# Changing a minibinder against Clostridial DnaC

The target is the DNA replication protein DnaC from Clostridia.

Target sequence: MVSDDGHQMVRQCRCAELRRQKALVERLFRQARIPKRFAGKRFDNFEVKRQERAWQVAKRYAEQYKTLKDKPQNGLCFVGPPGTGKSHLAYAILNELLPQQVVAVSGTVPDLLDSLRPKGGGNAEAEDRLELLKTAELVVLDDLGAERDSPWATERIYLIINARYAEQLPTIITSNLPLEELETGADGEVNLAWERIVSRIWEMCYVVIMDGDDYRRKDD

Starting binder: QSFAFKLLRRFGRLSSYFFGDPEKNEKFHKAYKILFKEYRKNKKKWKNDEEEAYKVFLEIIKKELQ

Predicted structure:
Amino acid sequence: MVSDDGHQMVRQCRCAELRRQKALVERLFRQARIPKRFAGKRFDNFEVKRQERAWQVAKRYAEQYKTLKDKPQNGLCFVGPPGTGKSHLAYAILNELLPQQVVAVSGTVPDLLDSLRPKGGGNAEAEDRLELLKTAELVVLDDLGAERDSPWATERIYLIINARYAEQLPTIITSNLPLEELETGADGEVNLAWERIVSRIWEMCYVVIMDGDDYRRKDD
Amino acid sequence: QSFAFKLLRRFGRLSSYFFGDPEKNEKFHKAYKILFKEYRKNKKKWKNDEEEAYKVFLEIIKKELQ
């Protein structure tokens, strides 16, 4: 009785466990909030021609994530002009990792910041959202930098980046601006908060510069 | 785009080669920050002095990546 009942119960638990694992992955995709425009972005549908090395780095990052995530430098930061494929690669990584049960959150920095603003009579949802960005296993911060002239936005980004830096949590970032340009405001003066943010990004992330098309032309 | 800016971009593309090598990545980062700072400081001057831009970039690269 015990051996047969125990074996049968293990079979039933295994089927239920597989159903629970599938439901978990579906929930992780919903929580990640991948924009519809990027939901289908994968490594195999990226136009590699001008960005082969960035693509290779992004692909290796996704493949080695389970080892890399435990290291002090465990993120990626894609930097380059619009249209070089930064967001495609960032979301390709996320789409690869979510089926492996990685707990992730993503969004454009303007959208994430909007979700952090207090709304009519309550801060609870904004505080829960801020805490999630500070503590989620993996965060994708897409389009960093456009907000740098807002002290409120700067403080929110600093809180997120500093918390993730301190806990060595993997973070993927895209920026249209060189990180060194984020350190200065429109007036040309150094912003000390952004200097600290950028310093942490360099320590947390491998920075991949995607100033694409001129490399191939010059090497001909 | 200026010659100096093209040099900075070409150097920046090397970032892809240092993935997974923290010591080389740190040296690259330090060199890139210095080159970027010099580019911003001198970009008007270097529009018409490509030889100086090249010399300064090589000097910094040699010093920081030794």
């Amino acid at each position: 009785m015990v051996s047969d009942d125990g074996h049968q119960m293990v079979r039933q638990c295994r089927c239920a466990e597989l159903r629970r694992q599938k439901a978990l992955v579906e929930r992780l995709f919903r929580q990640a909030r991948i924009p519809k425009r990027f939901a289908g972005k994968r490594f195999d549908n990226f136009e590699v021609k001008r960005q082969e090395r960035a693509w290779q780095v992004a692909k290796r990052y996704a493949e080695q994530y389970k080892t890399l995530k435990d290291k002090p430098q465990n993120g990626l930061c894609f930097v380059g002009p619009p249209g070089t494929g930064k967001s495609h690669l960032a979301y390709a990584i996320l789409n690869e990792l979510l089926p492996q049960q990685v707990v992730a959150v993503s969004g454009t920095v303007p959208d994430l910041l909007d979700s952090l603003r207090p709304k009519g009579g309550g801060n609870a949802e904004a505080e829960d959202r801020l805490e999630l960005l500070k503590t989620a296993e993996l965060v994708v911060l897409d389009d960093l930098g456009a907000e740098r002239d807002s002290p409120w936005a700067t403080e929110r980004i600093y809180l997120i980046i500093n918390a993730r830096y301190a806990e060595q949590l993997p973070t993927i970032i895209t920026s249209n601006l060189p990180l060194e340009e984020l350190e200065t405001g429109a007036d040309g003066e150094v912003n000390l908060a952004w200097e600290r943010i950028v310093s942490r990004i360099w320590e947390m992330c491998y920075v991949v510069i995607m100033d694409g098309d001129d490399y191939r032309r010059k090497d001909d | 785009q200026s010659f100096a800016f093209k040099l900075l971009r070409r150097f920046g593309r090397l970032s892809s080669y240092f993935f997974g090598d923290p010591e080389k990545n740190e040296k690259f980062h330090k060199a890139y920050k210095i080159l970027f700072k010099e580019y911003r400081k001198n970009k008007k001057k270097w529009k018409n002095d490509e030889e100086e831009a090249y010399k300064v970039f090589l000097e910094i690269i040699k010093k920081e990546l030794q």

All structures and outcomes here are computed predictions, and none has been checked by experiment.

## Design 1: R13S/Y32N

R13S/Y32N scores far below the starting binder, and no reliable pose emerges. Arg13, in the binder's first helix, only grazed the target, whereas Tyr32, in the second, lay against target Glu180, Trp202 and Ile209. Losing that broad aromatic surface is the likelier cause, though the changes are not separated. The starting binder remains the running best.

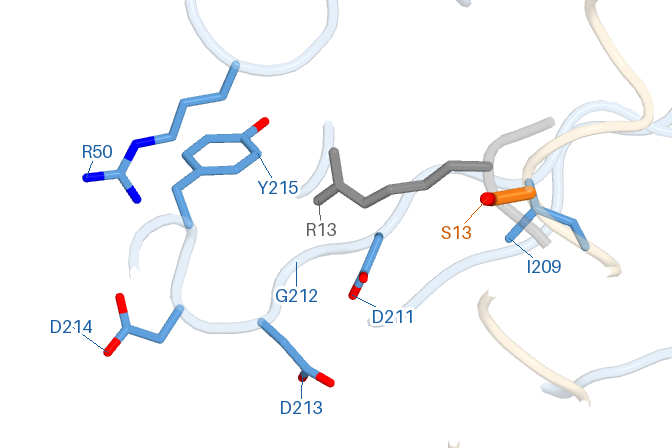
R13S near target Ile209, Asp211 and Asp213, with the old side chain gray, the new one orange and target residues blue. The close-ups each come from a single predicted structure, whose polar contacts are dashed; only those that persist from model to model count as bonds in the text.

## Design 2: F36Y

F36Y underperforms the running best in silico. Phe36, in the binder's second helix, rested against target Pro178 and Glu180. Tyrosine keeps Glu180 and hydrogen-bonds to Glu183 but leaves Pro178, while binder Lys6 gains a salt bridge to target Asp220. The new polar contacts bring no net benefit, and phenylalanine stays.

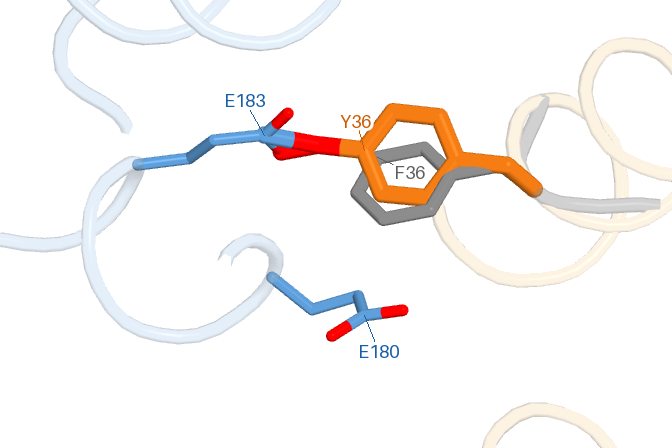
F36Y beside target Glu180 and Glu183, with the old binder laid onto the new pose.

## Design 3: R9F/R13S

R9F/R13S is computed to be favorable. In the binder's first helix, Arg9 lay against target Asp211 alone; Phe9 also covers Gly80, Pro81 and Pro178. Prolines offer nonpolar faces that suit an aromatic ring. Ser13, like the arginine before it, makes only glancing contact.

The pose shifts, bringing binder Phe5 onto target Pro178 and drawing binder Phe19 away from target Leu68 and Leu76. The contacts point toward Phe9, but its effect is not isolated. Both changes enter the running best.

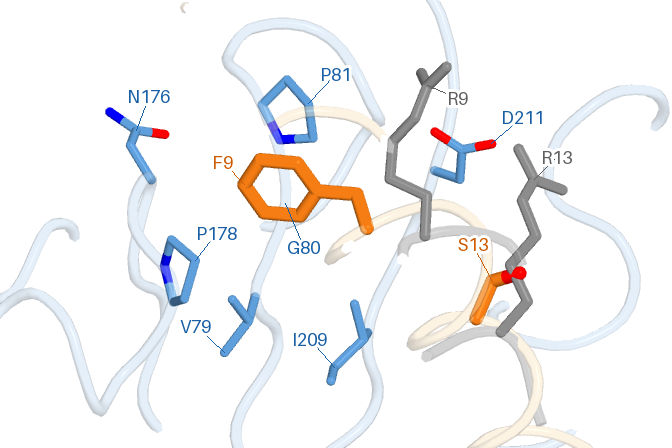
R9F/R13S with target Gly80, Pro81, Pro178, Ile209 and Asp211.

## Design 4: F9E/H29F/F36S

In silico, F9E/H29F/F36S underperforms the running best by a wide margin. Binder Glu9 gives up the target's proline patch and touches only Ile209, while binder Ser36 loses the ring's contacts with Pro178, Glu180 and Glu181. Phe29, in the second helix, keeps target Trp202 and adds Glu203. The pose moves, and binder Arg40 loses its hydrogen bond to the target's Glu180 backbone. Stripping both rings from around Pro178 plausibly explains the drop. None of the changes is kept.

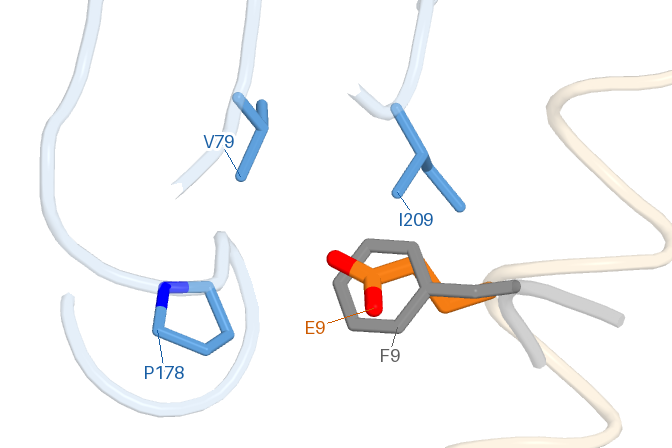
F9E near target Val79, Pro178 and Ile209, with the old binder laid onto the new pose.

## Design 5: S16E/F19Q/F28W

S16E/F19Q/F28W is computed to be strongly unfavorable. Binder Phe19, in the loop after the first helix, sat among target Val57, Arg60, Tyr61 and Tyr206. Glutamine retains only Tyr206 of these and turns toward Val207, hydrogen-bonding to its backbone. Binder Glu16 forms a salt bridge with target Arg53, and binder Trp28 reaches target Trp202.

The pose shifts, however, and binder Ser15 loses its hydrogen bond to the target's Ile209 backbone. Vacating the largely hydrophobic site at position 19 may outweigh the gains. The set is dropped.

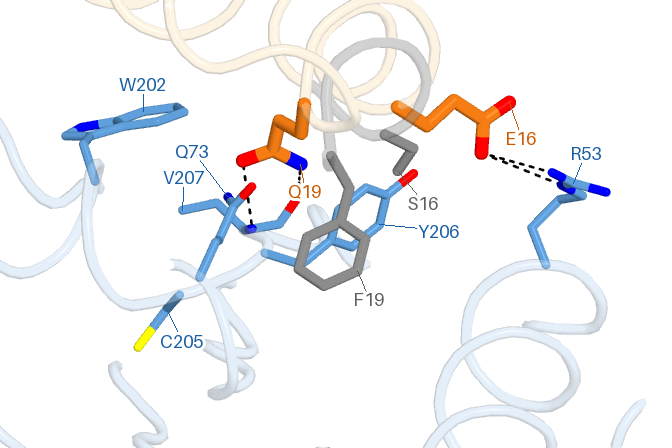
F19Q and S16E with target Arg53, Tyr206 and Val207, the old binder laid onto the new pose.

## Design 6: H29R

H29R alone scores far below the running best. Histidine and arginine both lie against target Trp202. Elsewhere, binder Tyr32 loses target Glu180 and binder Phe9 gains target Ile209. These modest differences do not explain so large a drop. His29 stays.

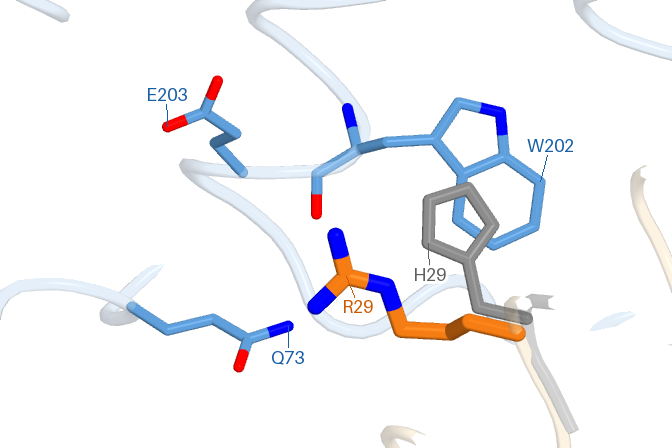
H29R beside target Gln73, Trp202 and Glu203.

## Design 7: N25H

N25H outperforms the running best in silico. Asn25, in the binder's second helix, touched only target Tyr206. Histidine lies against Trp202, Tyr206 and Val207, and hydrogen-bonds to Gln73 and the Val207 backbone. Its flat ring with polar nitrogens seems well suited to a site that mixes aromatic surfaces with hydrogen-bonding groups. Binder Phe9 also gains target Val79 and Ile209, and binder Phe19 recovers target Leu68. His25 is carried forward.

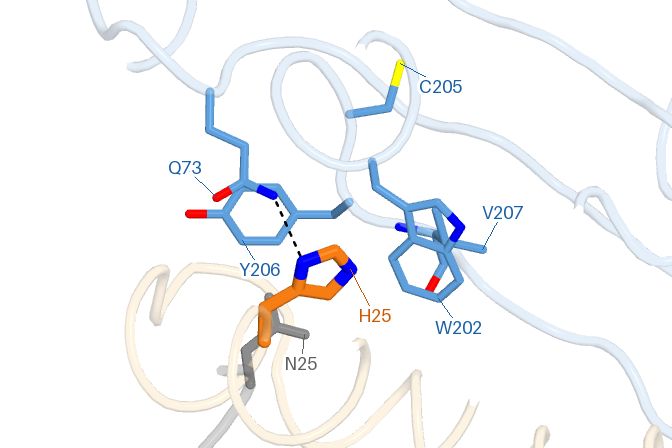
N25H with target Gln73, Trp202, Tyr206 and Val207.

## Design 8: S16T/F19Y/H29R

The combination S16T/F19Y/H29R scores above the running best. Binder Ser16 simply rested against target Arg53; threonine adds hydrogen bonds to it, including a backbone one. Binder Tyr19 preserves the aromatic contacts with target Val57, Arg60, Tyr61, Leu76 and Tyr206, though not Leu68. Binder Arg29 remains against target Trp202. A few other contacts lapse, including that of binder Phe9 with target Val79.

The bonds to Arg53 are a plausible source of the gain, but no change can be credited alone. H29R was strongly unfavorable by itself in design 6, so its effect may depend on its neighbors. All three changes are kept.

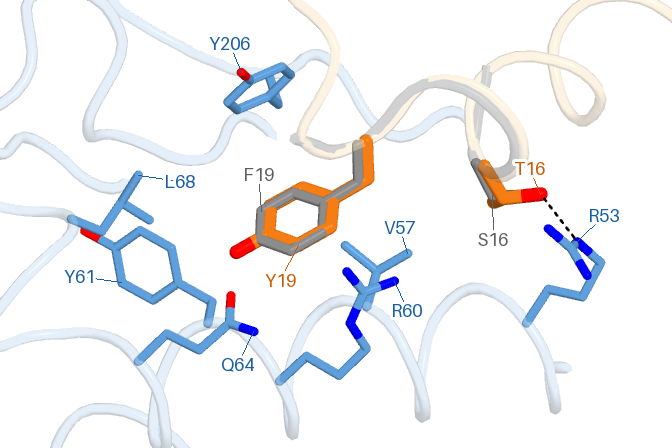
F19Y and S16T with target Arg53, Val57, Arg60, Tyr61 and Tyr206.

## Design 9: G12R

G12R is computed to be highly unfavorable, leaving no dependable pose. Gly12, in the binder's first helix, just brushed target Ile209. A glycine with little contact can still matter by letting a helix approach closely, and a long, charged side chain probably cannot fit here. Gly12 is retained.

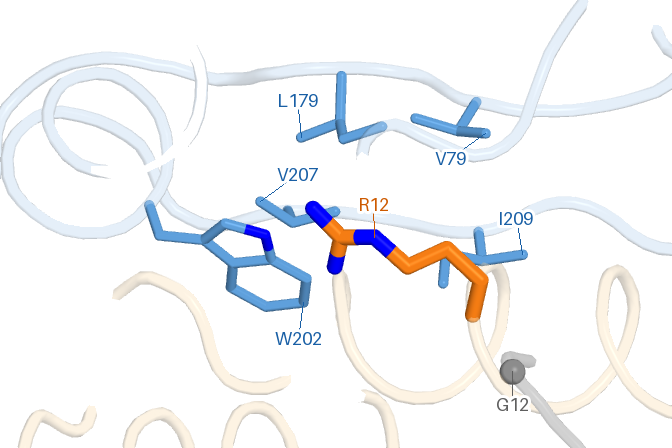
G12R near target Val79, Trp202 and Ile209, with the variant laid onto the earlier design's pose.

## Design 10: K6T/R10V/F36L

K6T/R10V/F36L falls far below the running best in silico, and its placement on the target is uncertain. In the binder's first helix, Arg10 lay against target Asp211 and Lys6 skimmed it. The changes remove both positive charges near that acid, along with the ring that covered target Pro178, Glu180 and Glu181. Either loss could matter, and the set is discarded.

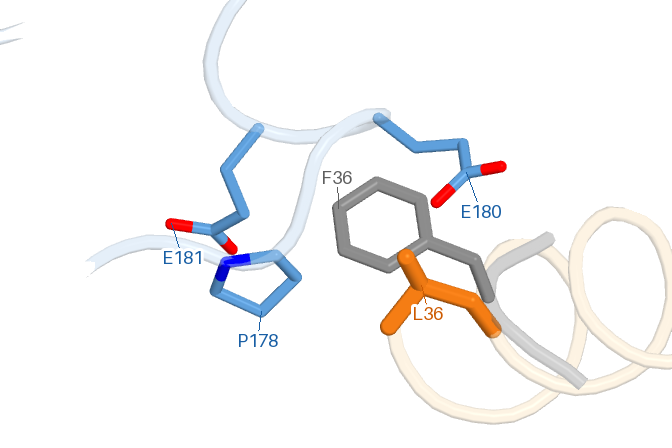
F36L beside target Pro178, Glu180 and Glu181.

## Design 11: S13E/D21V

S13E/D21V scores well below the running best, a large drop. Binder Glu13 puts a negative charge close to target Asp211, where serine was neutral, and binder Phe5 loses target Pro178. In the binder's loop, Val21 grazes target Tyr206 just as aspartate did. Charge repulsion is the readiest explanation, although an effect on the loop cannot be excluded. Neither change is kept.

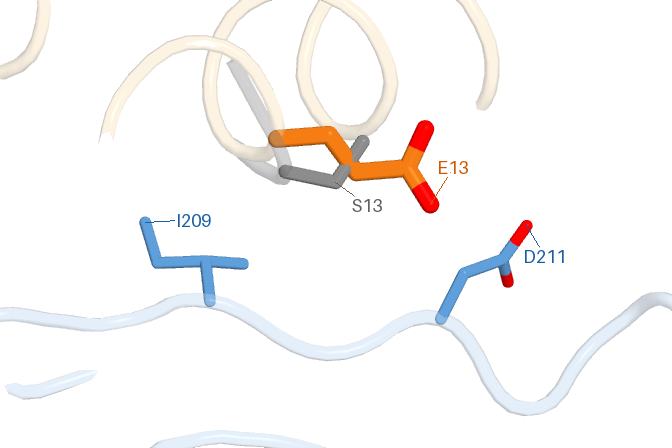
S13E near target Ile209 and Asp211.

## Design 12: K6R

K6R scores about level with the running best. Binder Arg6 preserves the positive charge and makes only light contact with target Asp211 and Asp213, much as lysine did with Asp211. A new hydrogen bond from binder Tyr19 to target Gln64 brings no evident gain. Lys6 stays.

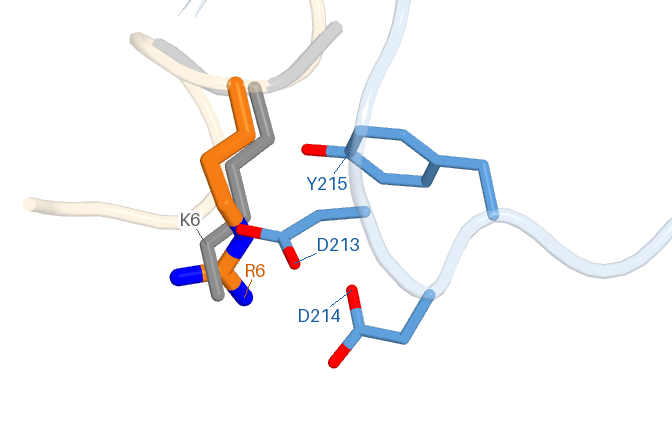
K6R near target Asp213, Asp214 and Tyr215.

## Design 13: F9M/F28A/Y54K

F9M/F28A/Y54K underperforms severely in silico and yields no trustworthy pose. Binder Phe9 covered target Gly80, Pro81 and Pro178, and binder Phe28 lay against target Trp202 and Ile209. Flexible methionine and small alanine are unlikely to reproduce those flat surfaces. Tyr54, in the binder's third helix, had no stable target contact but might support the fold. The cause is unresolved, and the running best stands.

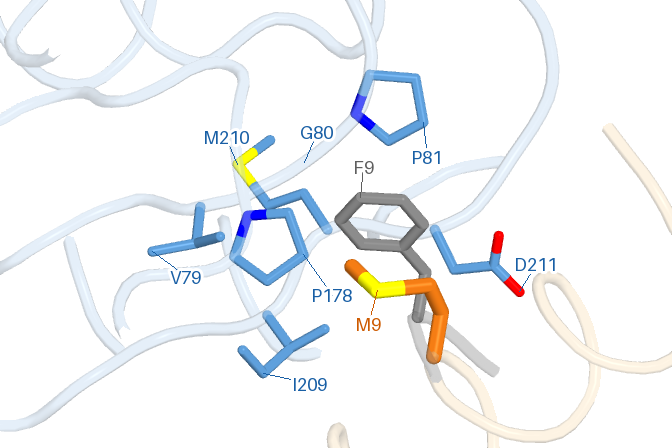
F9M with target Gly80, Pro81 and Pro178.

## Design 14: E51M

E51M is computed to be roughly neutral. Position 51, in the binder's third helix, makes no lasting target contact as either residue. Hydrogen bonds appear from binder Tyr19 to target Gln64 and from binder Arg29 to target Ser199, without improving the outcome. The change is not adopted.

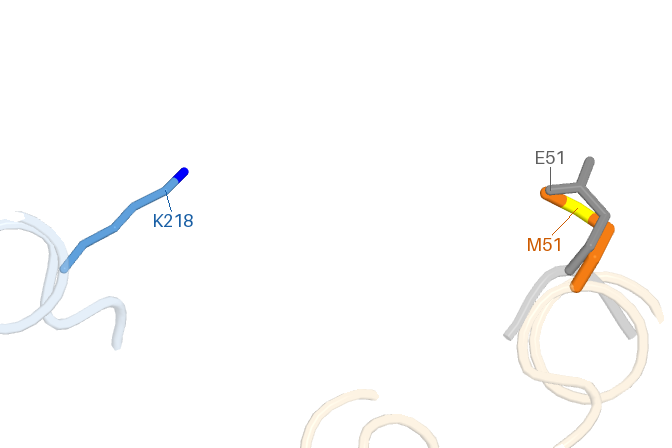
E51M with target Lys218.

## Design 15: F36Y

F36Y now performs about as well as the running best in silico. Binder Tyr36 keeps target Glu180 and Glu181 and hydrogen-bonds to the latter, but again leaves Pro178. The trade that was unfavorable in design 2 is roughly even in this background, so Phe36 stays.

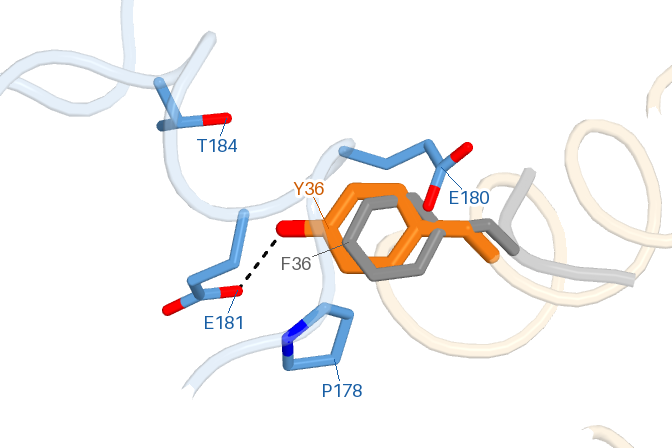
F36Y with target Pro178, Glu180, Glu181 and Thr184.

## What the predictions favor

The best overall is design 8, carrying R9F/R13S/S16T/F19Y/N25H/H29R. It scores far above the starting binder and has a confidently predicted interface.

Final binder: QSFAFKLLFRFGSLSTYFYGDPEKHEKFRKAYKILFKEYRKNKKKWKNDEEEAYKVFLEIIKKELQ

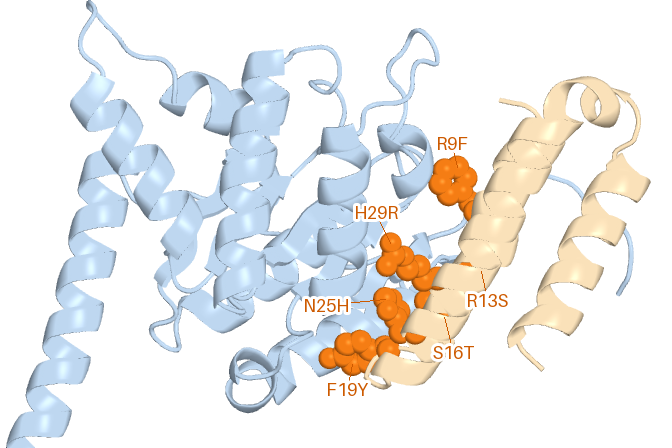
The whole final complex, with the target pale blue, the binder pale orange and side chains that differ from the start as orange spheres.

The predictions favor aromatic binder residues over the target's nonpolar patches: Phe5, Phe9 and Phe36 around Pro178, Tyr19 between Val57, Tyr61 and Tyr206, and Phe28 and Tyr32 along Ile209. The clearest single gain comes from binder His25, which combines ring contact with hydrogen bonds to target Gln73 and Val207. Small hydroxyl-bearing residues suit binder positions 15 and 16, bonding to the target's Ile209 backbone and Arg53, respectively.

They also favor keeping glycine at binder position 12 and a neutral or positive surface facing target Asp211. Avoid bulk at position 12, an acid at 13, and replacing interface rings with small or nonaromatic side chains, although the last two lessons rest on combined changes. An added hydrogen bond or salt bridge does not by itself ensure better predicted binding.